# Designing a minibinder against the HD domain of rice CRSH2

The target is the HD domain of the chloroplastic GTP diphosphokinase CRSH2 from Oryza sativa subsp. japonica.

Target sequence: SLARALIVAASLADLQMDAEVISAGIVRQAMDAGAVAMADAEAQLGPGAAALLLESLDVKNAPSRVDVADEEAASAVRNRILSGYDVRAVILELAIRLDAM

Starting binder: MTLEEKQQQVKRDVKDLRDAIKILVKMAENGDVSDTNKNVIKKLHKKGAKGAKYLYSKYGIDYSEEKAKIKALGKRAAKL

Predicted complex (target, then binder):
Amino acid sequence: SLARALIVAASLADLQMDAEVISAGIVRQAMDAGAVAMADAEAQLGPGAAALLLESLDVKNAPSRVDVADEEAASAVRNRILSGYDVRAVILELAIRLDAM
Amino acid sequence: MTLEEKQQQVKRDVKDLRDAIKILVKMAENGDVSDTNKNVIKKLHKKGAKGAKYLYSKYGIDYSEEKAKIKALGKRAAKL
Repeated sequence: SLARALIVAASLADLQMDAEVISAGIVRQAMDAGAVAMADAEAQLGPGAAALLLESLDVKNAPSRVDVADEEAASAVRNRILSGYDVRAVILELAIRLDAM
Repeated sequence: MTLEEKQQQVKRDVKDLRDAIKILVKMAENGDVSDTNKNVIKKLHKKGAKGAKYLYSKYGIDYSEEKAKIKALGKRAAKL
């Protein structure tokens, strides 16, 4: 909803994140609320913010893509996967998770 | 959902958050993170710690083990 988008934007601004991250966060919330389709979200954003949006979704889904029984091994695989993303995308997803808690 | 089921959900959510923050701390320790983003990681850890304490209290979950894990990660984050 708009309220959640504003809350997330305020949280990101408080964290002193740049405009690309804040823009990606606002659009991500609109997408999660079903107000904007993925293609429209990408079209509304500049390429940097769009990349952050897409990477944040990959970060959101990363635990579900790890298929190992051993928790230590699963953690190592997650670390390798996540270290390949822009740190801002990981920060964005965590800020969203914290707001949702 | 039963109280027990909610307690397990909260434990999973808190663990997942702590693990993700641990990854950010590790990236920062490896030198892959700007000073600005190091400060963001510290703030995220503080916010996560506050949220975990609140949820554990709300659903009657013993906080002592989680508190120790959060404190240990906080000591690492403070060194960034």

Every complex described here is a computed model, and every outcome is a prediction rather than a measurement.

## Positions near target N79 and L15

Trial 1 makes K26N in binder helix 1 and scores below the starting design. A long, positive side chain becomes short and neutral, but neither design has a reliable placement on the target, so contacts cannot explain the drop. The start remains the template, the best design so far, on which the next mutation is made.

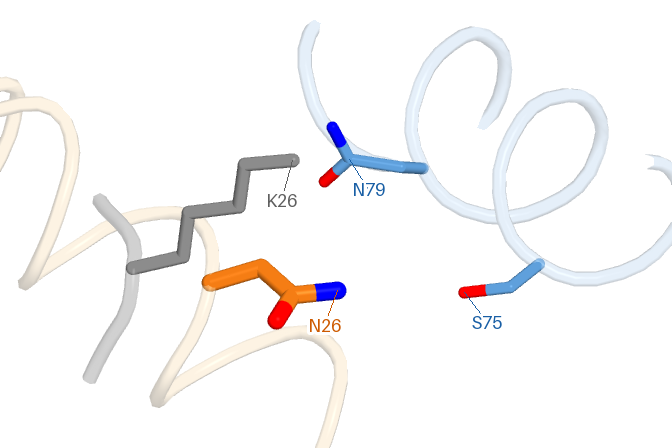
K26N near target S75 and N79, with the old side chain gray, the new one orange and target residues blue. Each close-up shows one of several predicted models, with close polar atoms joined by dashes; the discussion ignores those that don't recur across predictions.

Trial 2, V40A in binder helix 2, scores far above the template. The binder now takes a defined position, with A40 against target L15. Valine branches close to the backbone, so trimming it probably lets the helix approach the target, and alanine also suits a helix better. V40A is carried forward.

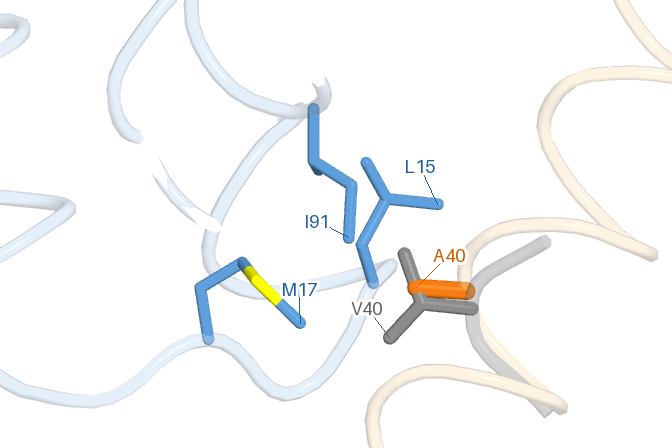
V40A beside target L15, M17 and I91.

Trial 3 makes K26N on this template and scores far above it. Both side chains only graze target N79, so the contacts offer little explanation. Shedding a long, charged side chain may help only once the binder is well seated, which would fit the opposite result in trial 1. The template now carries K26N/V40A.

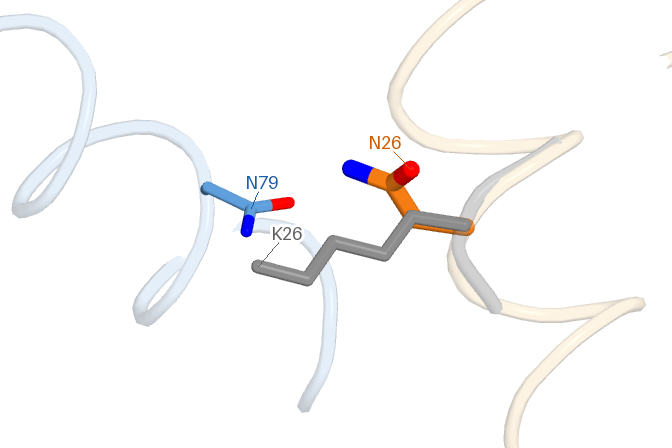
K26N next to target N79.

## Around target R97, L98 and M101

In trial 4, G51K in binder helix 2 scores above the template and is kept. Glycine makes no lasting contact, whereas lysine lies against target L98 and M101 and hydrogen-bonds to the M101 backbone. Lysine plausibly suits this spot because its hydrocarbon stem can cover nonpolar surface while its tip reaches a polar partner.

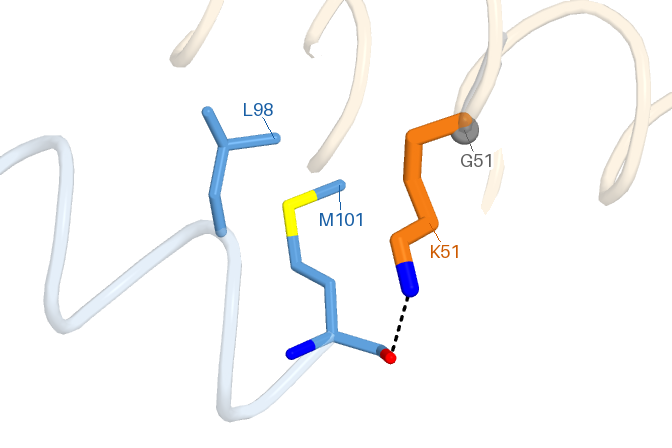
G51K with target L98 and M101.

Trial 5 introduces D16L in binder helix 1 and scores far below the template, which stays unchanged. Either residue only brushes target R97. Elsewhere, binder L17 gains contact with target L94, while binder M27 leaves target S83. Replacing the negative charge with a hydrophobic group seems to shift how the helix sits.

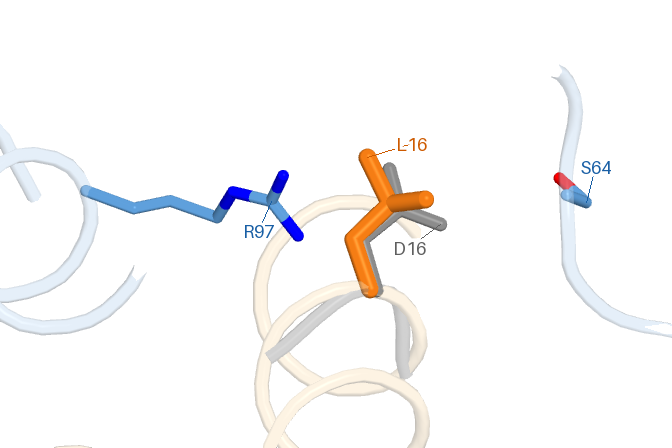
D16L near target S64 and R97, with the old binder superimposed on the new pose.

Trial 6, G48A in binder helix 2, scores level with the template and is not kept. Alanine, like glycine, has only marginal contact with target L98, so the added methyl group appears to find little to pack against.

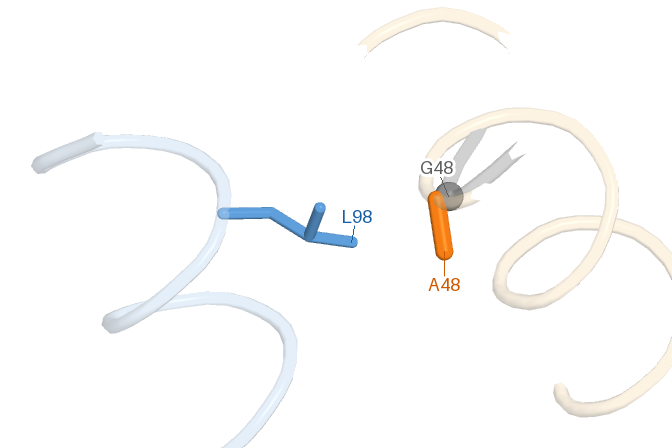
G48A beside target L98.

With K47T in the same helix, trial 7 scores about the same as the template. Lysine forms a salt bridge with target D14 and rests against target L98. Threonine keeps only the L98 contact, and binder K51 loses its own contact with that leucine. The salt bridge looks dispensable, though K47 stays in the template.

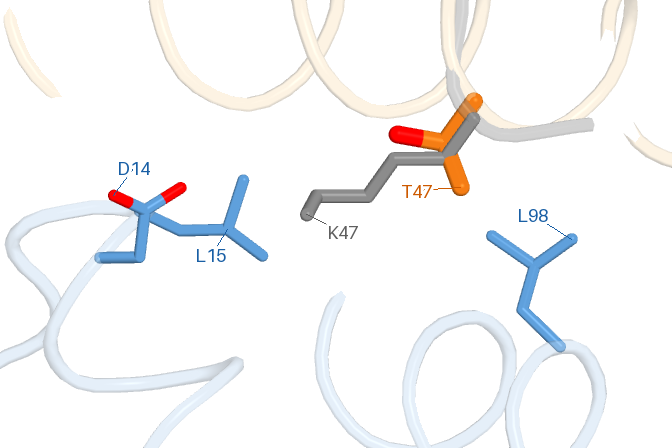
K47T among target D14, L15 and L98.

## Binder helix 1 against target N79 and L82

Trial 8 makes N26T and scores on a par with the template. The faint contact with target N79 disappears at no evident cost, suggesting that the gain in trial 3 owes more to removing lysine than to adding asparagine. N26 is retained.

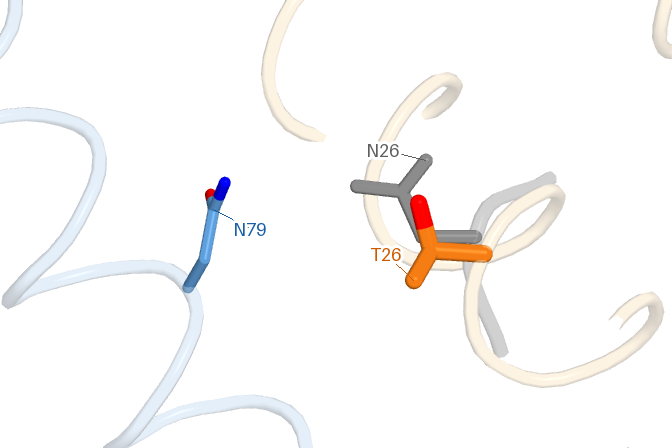
N26T next to target N79.

Trial 9, I23A, scores above the template. Alanine still packs against target N79 and L82, as isoleucine does, and binder D19 gains a hydrogen bond to target S75. The smaller side chain may let the helices settle so that a polar pair one turn away can meet. The template becomes I23A/K26N/V40A/G51K.

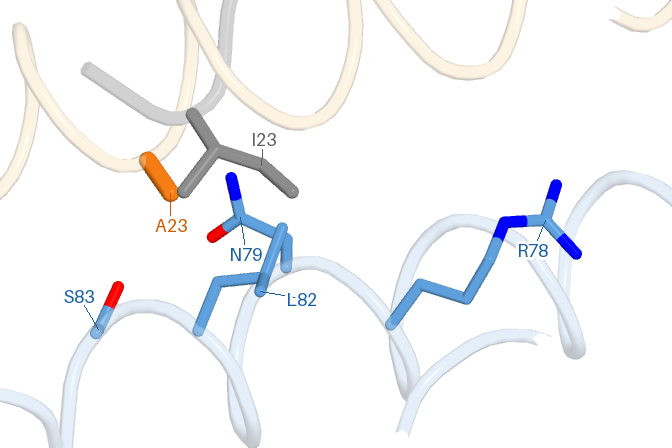
I23A facing target R78, N79, L82 and S83.

## Binder helix 2 along target L15, Q16 and M101

In trial 10, A40L scores far below the template and is dropped. Leucine keeps the contact with target L15 and reaches target I91, while binder L55 meets target M101. However, binder T36 loses target Q16, binder N37 loses target I91, and binder K43 loses its hydrogen bond to the target D14 backbone. The larger residue probably acts as a wedge, adding a contact of its own while lifting its neighbors away.

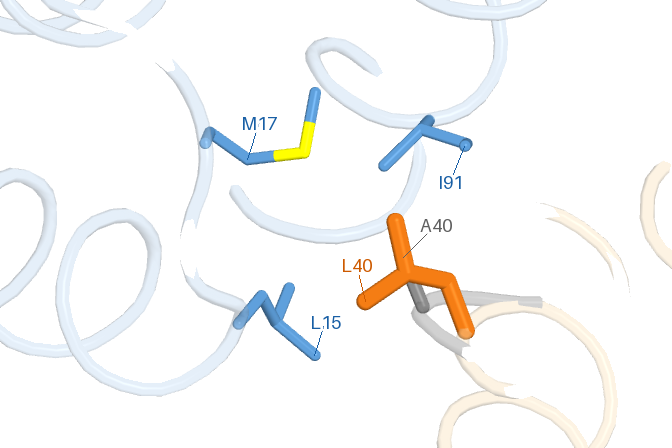
A40L beside target L15, M17 and I91.

Trial 11 makes T36K and scores even with the template. Lysine preserves the packing against target Q16 and adds a hydrogen bond to its backbone. Binder V33 also meets target V87, but binder A40 loses target L15. The gains and the loss may cancel, and T36 stays.

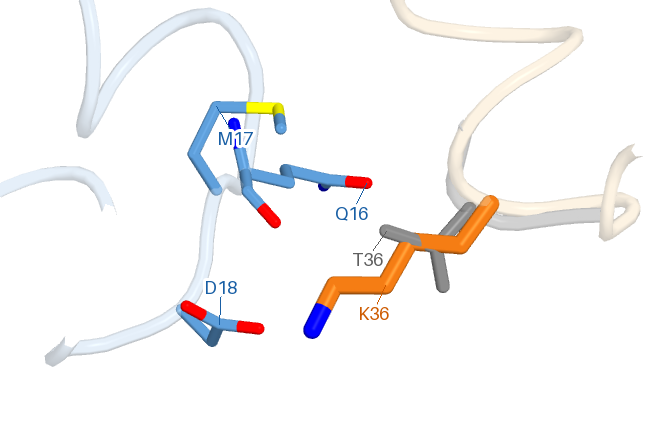
T36K near target Q16, M17 and D18.

Trial 12, the reversion K51G, scores about the same as the template. The packing against target L98 and M101 and the backbone hydrogen bond give way to a slight touch on M101. These contacts do not explain why lysine helps in trial 4 yet is dispensable here, although I23A, added in between, may have made them less important. K51 is retained.

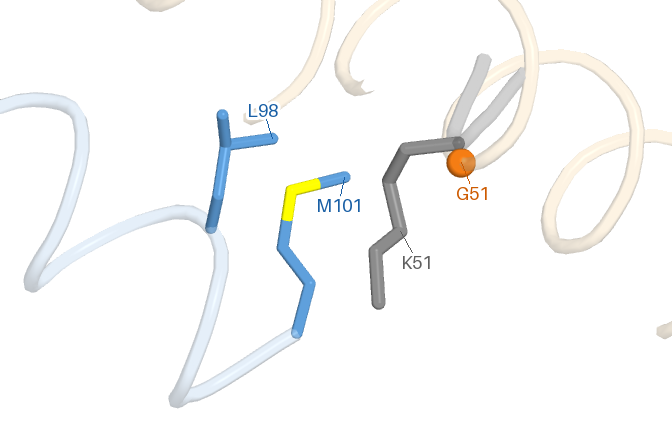
K51G with target L98 and M101.

## Binder helix 1 between target L82 and I91

With L24W, trial 13 scores far below the template. Leucine sits against target V90 and I91, whereas tryptophan contacts V87 and I91. Binder D13, M27 and K47 gain contacts with target M101, L82 and L98, respectively. Meanwhile binder K15 loses target E71, binder L17 loses target L98, and the hydrogen bond from binder D19 to target S75 breaks. The bulky ring probably forces helix 1 into a poorer position, and L24 stays.

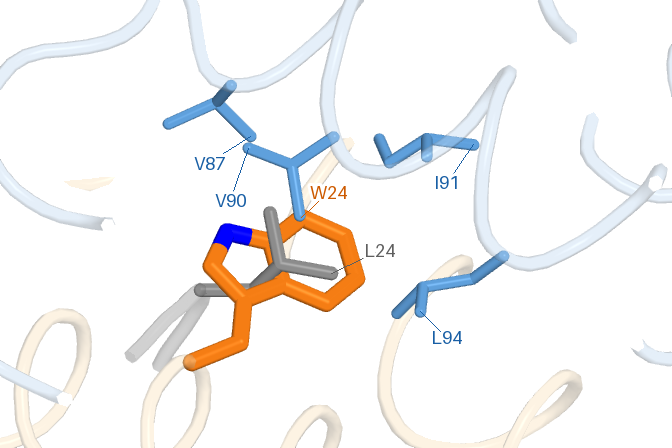
L24W against target V87, V90, I91 and L94.

Trial 14, A23P, scores level with the template and is not kept. Proline adds target R78 to the contacts with N79 and L82. Binder D13 and L55 reach target M101, and binder L17 reaches target L94. In exchange, binder K15, D19 and L24 lose their respective contacts with target E71, S75 and I91. Proline usually strains a helix, but here its compact ring appears to be accommodated through a trade of contacts.

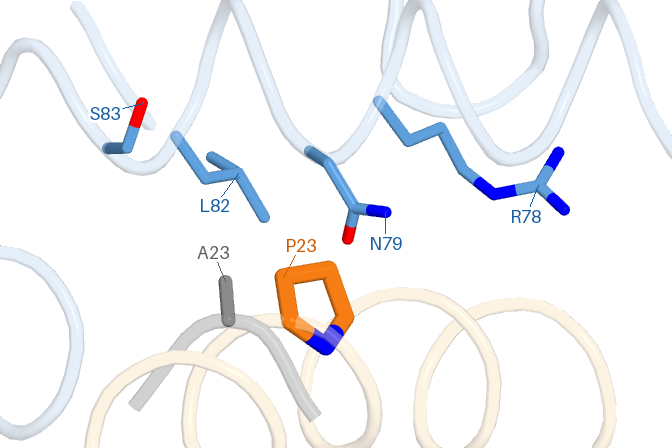
A23P facing target R78, N79, L82 and S83.

## Binder helix 2 near target D14 and M101

Trial 15 makes K47M and scores much like the template, so K47 remains. Methionine gives up the salt bridge with target D14 and packs against target L98. As with threonine, nonpolar contact seems an adequate substitute, perhaps because water weakens the benefit of a surface charge pair.

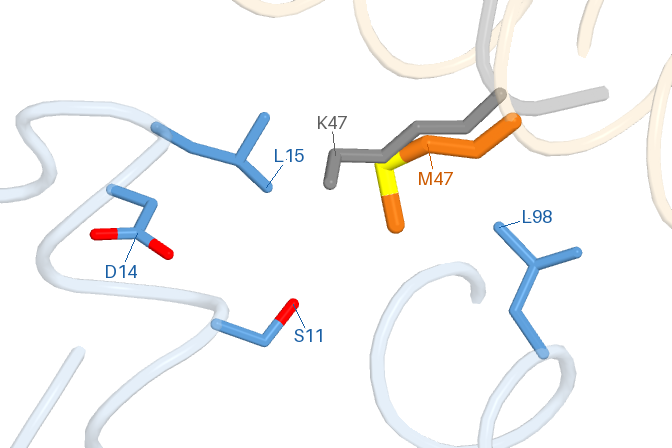
K47M among target S11, D14, L15 and L98.

In trial 16, L55V scores neither clearly above nor below the template and is set aside. Leucine only skims target M101 and valine makes no persistent contact, so this position probably lies at the rim of the interface.

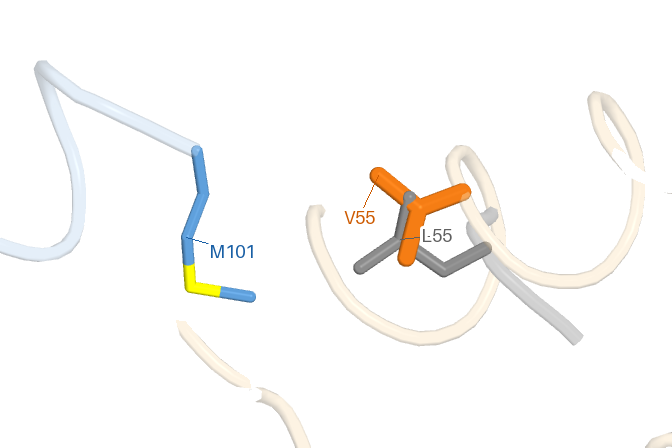
L55V near target M101.

## The nonpolar surface around target I91 and L15

Trial 17, L24M, scores on a par with the template. Methionine keeps target V90 and I91 and adds V87, while binder L17 gains target L94. Its flexible chain presumably adapts to a space that the rigid tryptophan ring cannot. The extra contacts bring no clear advantage, and L24 remains.

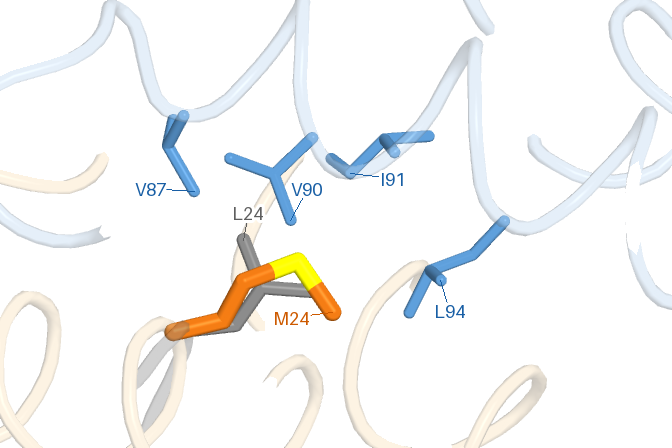
L24M against target V87, V90, I91 and L94.

Trial 18 makes A40G and scores about the same as the template, which keeps A40. Packing against target L15 fades to light touches on L15, Q16 and M17. Binder N37 and L44 lose target I91, while binder L17 gains target L94 and binder K47 packs against target D14 and L15. With glycine tolerated and both valine and leucine far below alanine, small size appears to be what matters here.

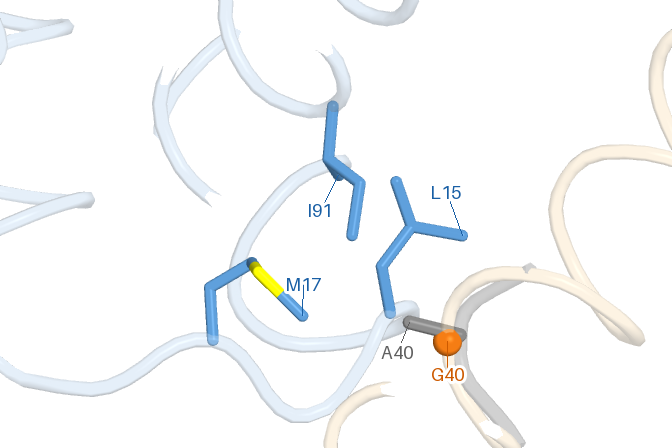
A40G beside target L15, M17 and I91.

## The whole interface

The best design overall is the template from trial 9, I23A/K26N/V40A/G51K. It scores far above the start, and its interface is predicted with confidence.

Final binder: MTLEEKQQQVKRDVKDLRDAIKALVNMAENGDVSDTNKNAIKKLHKKGAKKAKYLYSKYGIDYSEEKAKIKALGKRAAKL

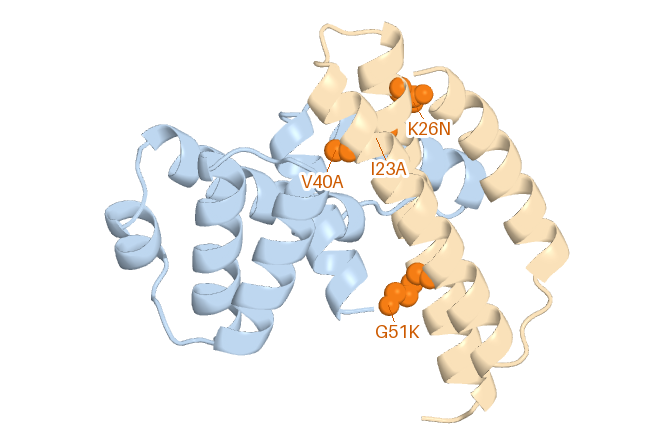
The final complex, with the target pale blue, the binder pale orange and side chains that differ from the start as orange spheres.

The predictions favor two binder helices that cover the target's nonpolar surface without crowding it. On helix 1, binder L17 meets target L98 and M101, A20 meets target L94, L24 meets target V90 and I91, and M27 meets target S83 and V87. On helix 2, binder N37 covers target V87 and I91, and L44 covers target L15, I91 and L94. Of these binder positions only 24 is varied, and it accepts leucine or methionine. Position 40 favors alanine or glycine against target L15, and position 23 favors compact alanine or proline over isoleucine.

Polar contacts border this core. In the final model, binder D16 and D19 both form salt bridges with target R78, which may help explain the cost of D16L. Binder D19 also hydrogen-bonds to target S75, and binder K15 pairs with target E71, though it lies near the like charge of target R78. Binder N26 hydrogen-bonds to target N79 in this model, but threonine does about as well in its place. Binder positions 36, 47, 48 and 55 tolerate the substitutions tried, and lysine at 51 helps in only one of two backgrounds.

For predicted binding, then, keep binder positions 23 and 40 small, 24 hydrophobic and medium-sized, 16 acidic, and 26 short and neutral. Avoid valine or leucine at 40, tryptophan at 24, leucine at 16 and, once position 40 is small, lysine at 26.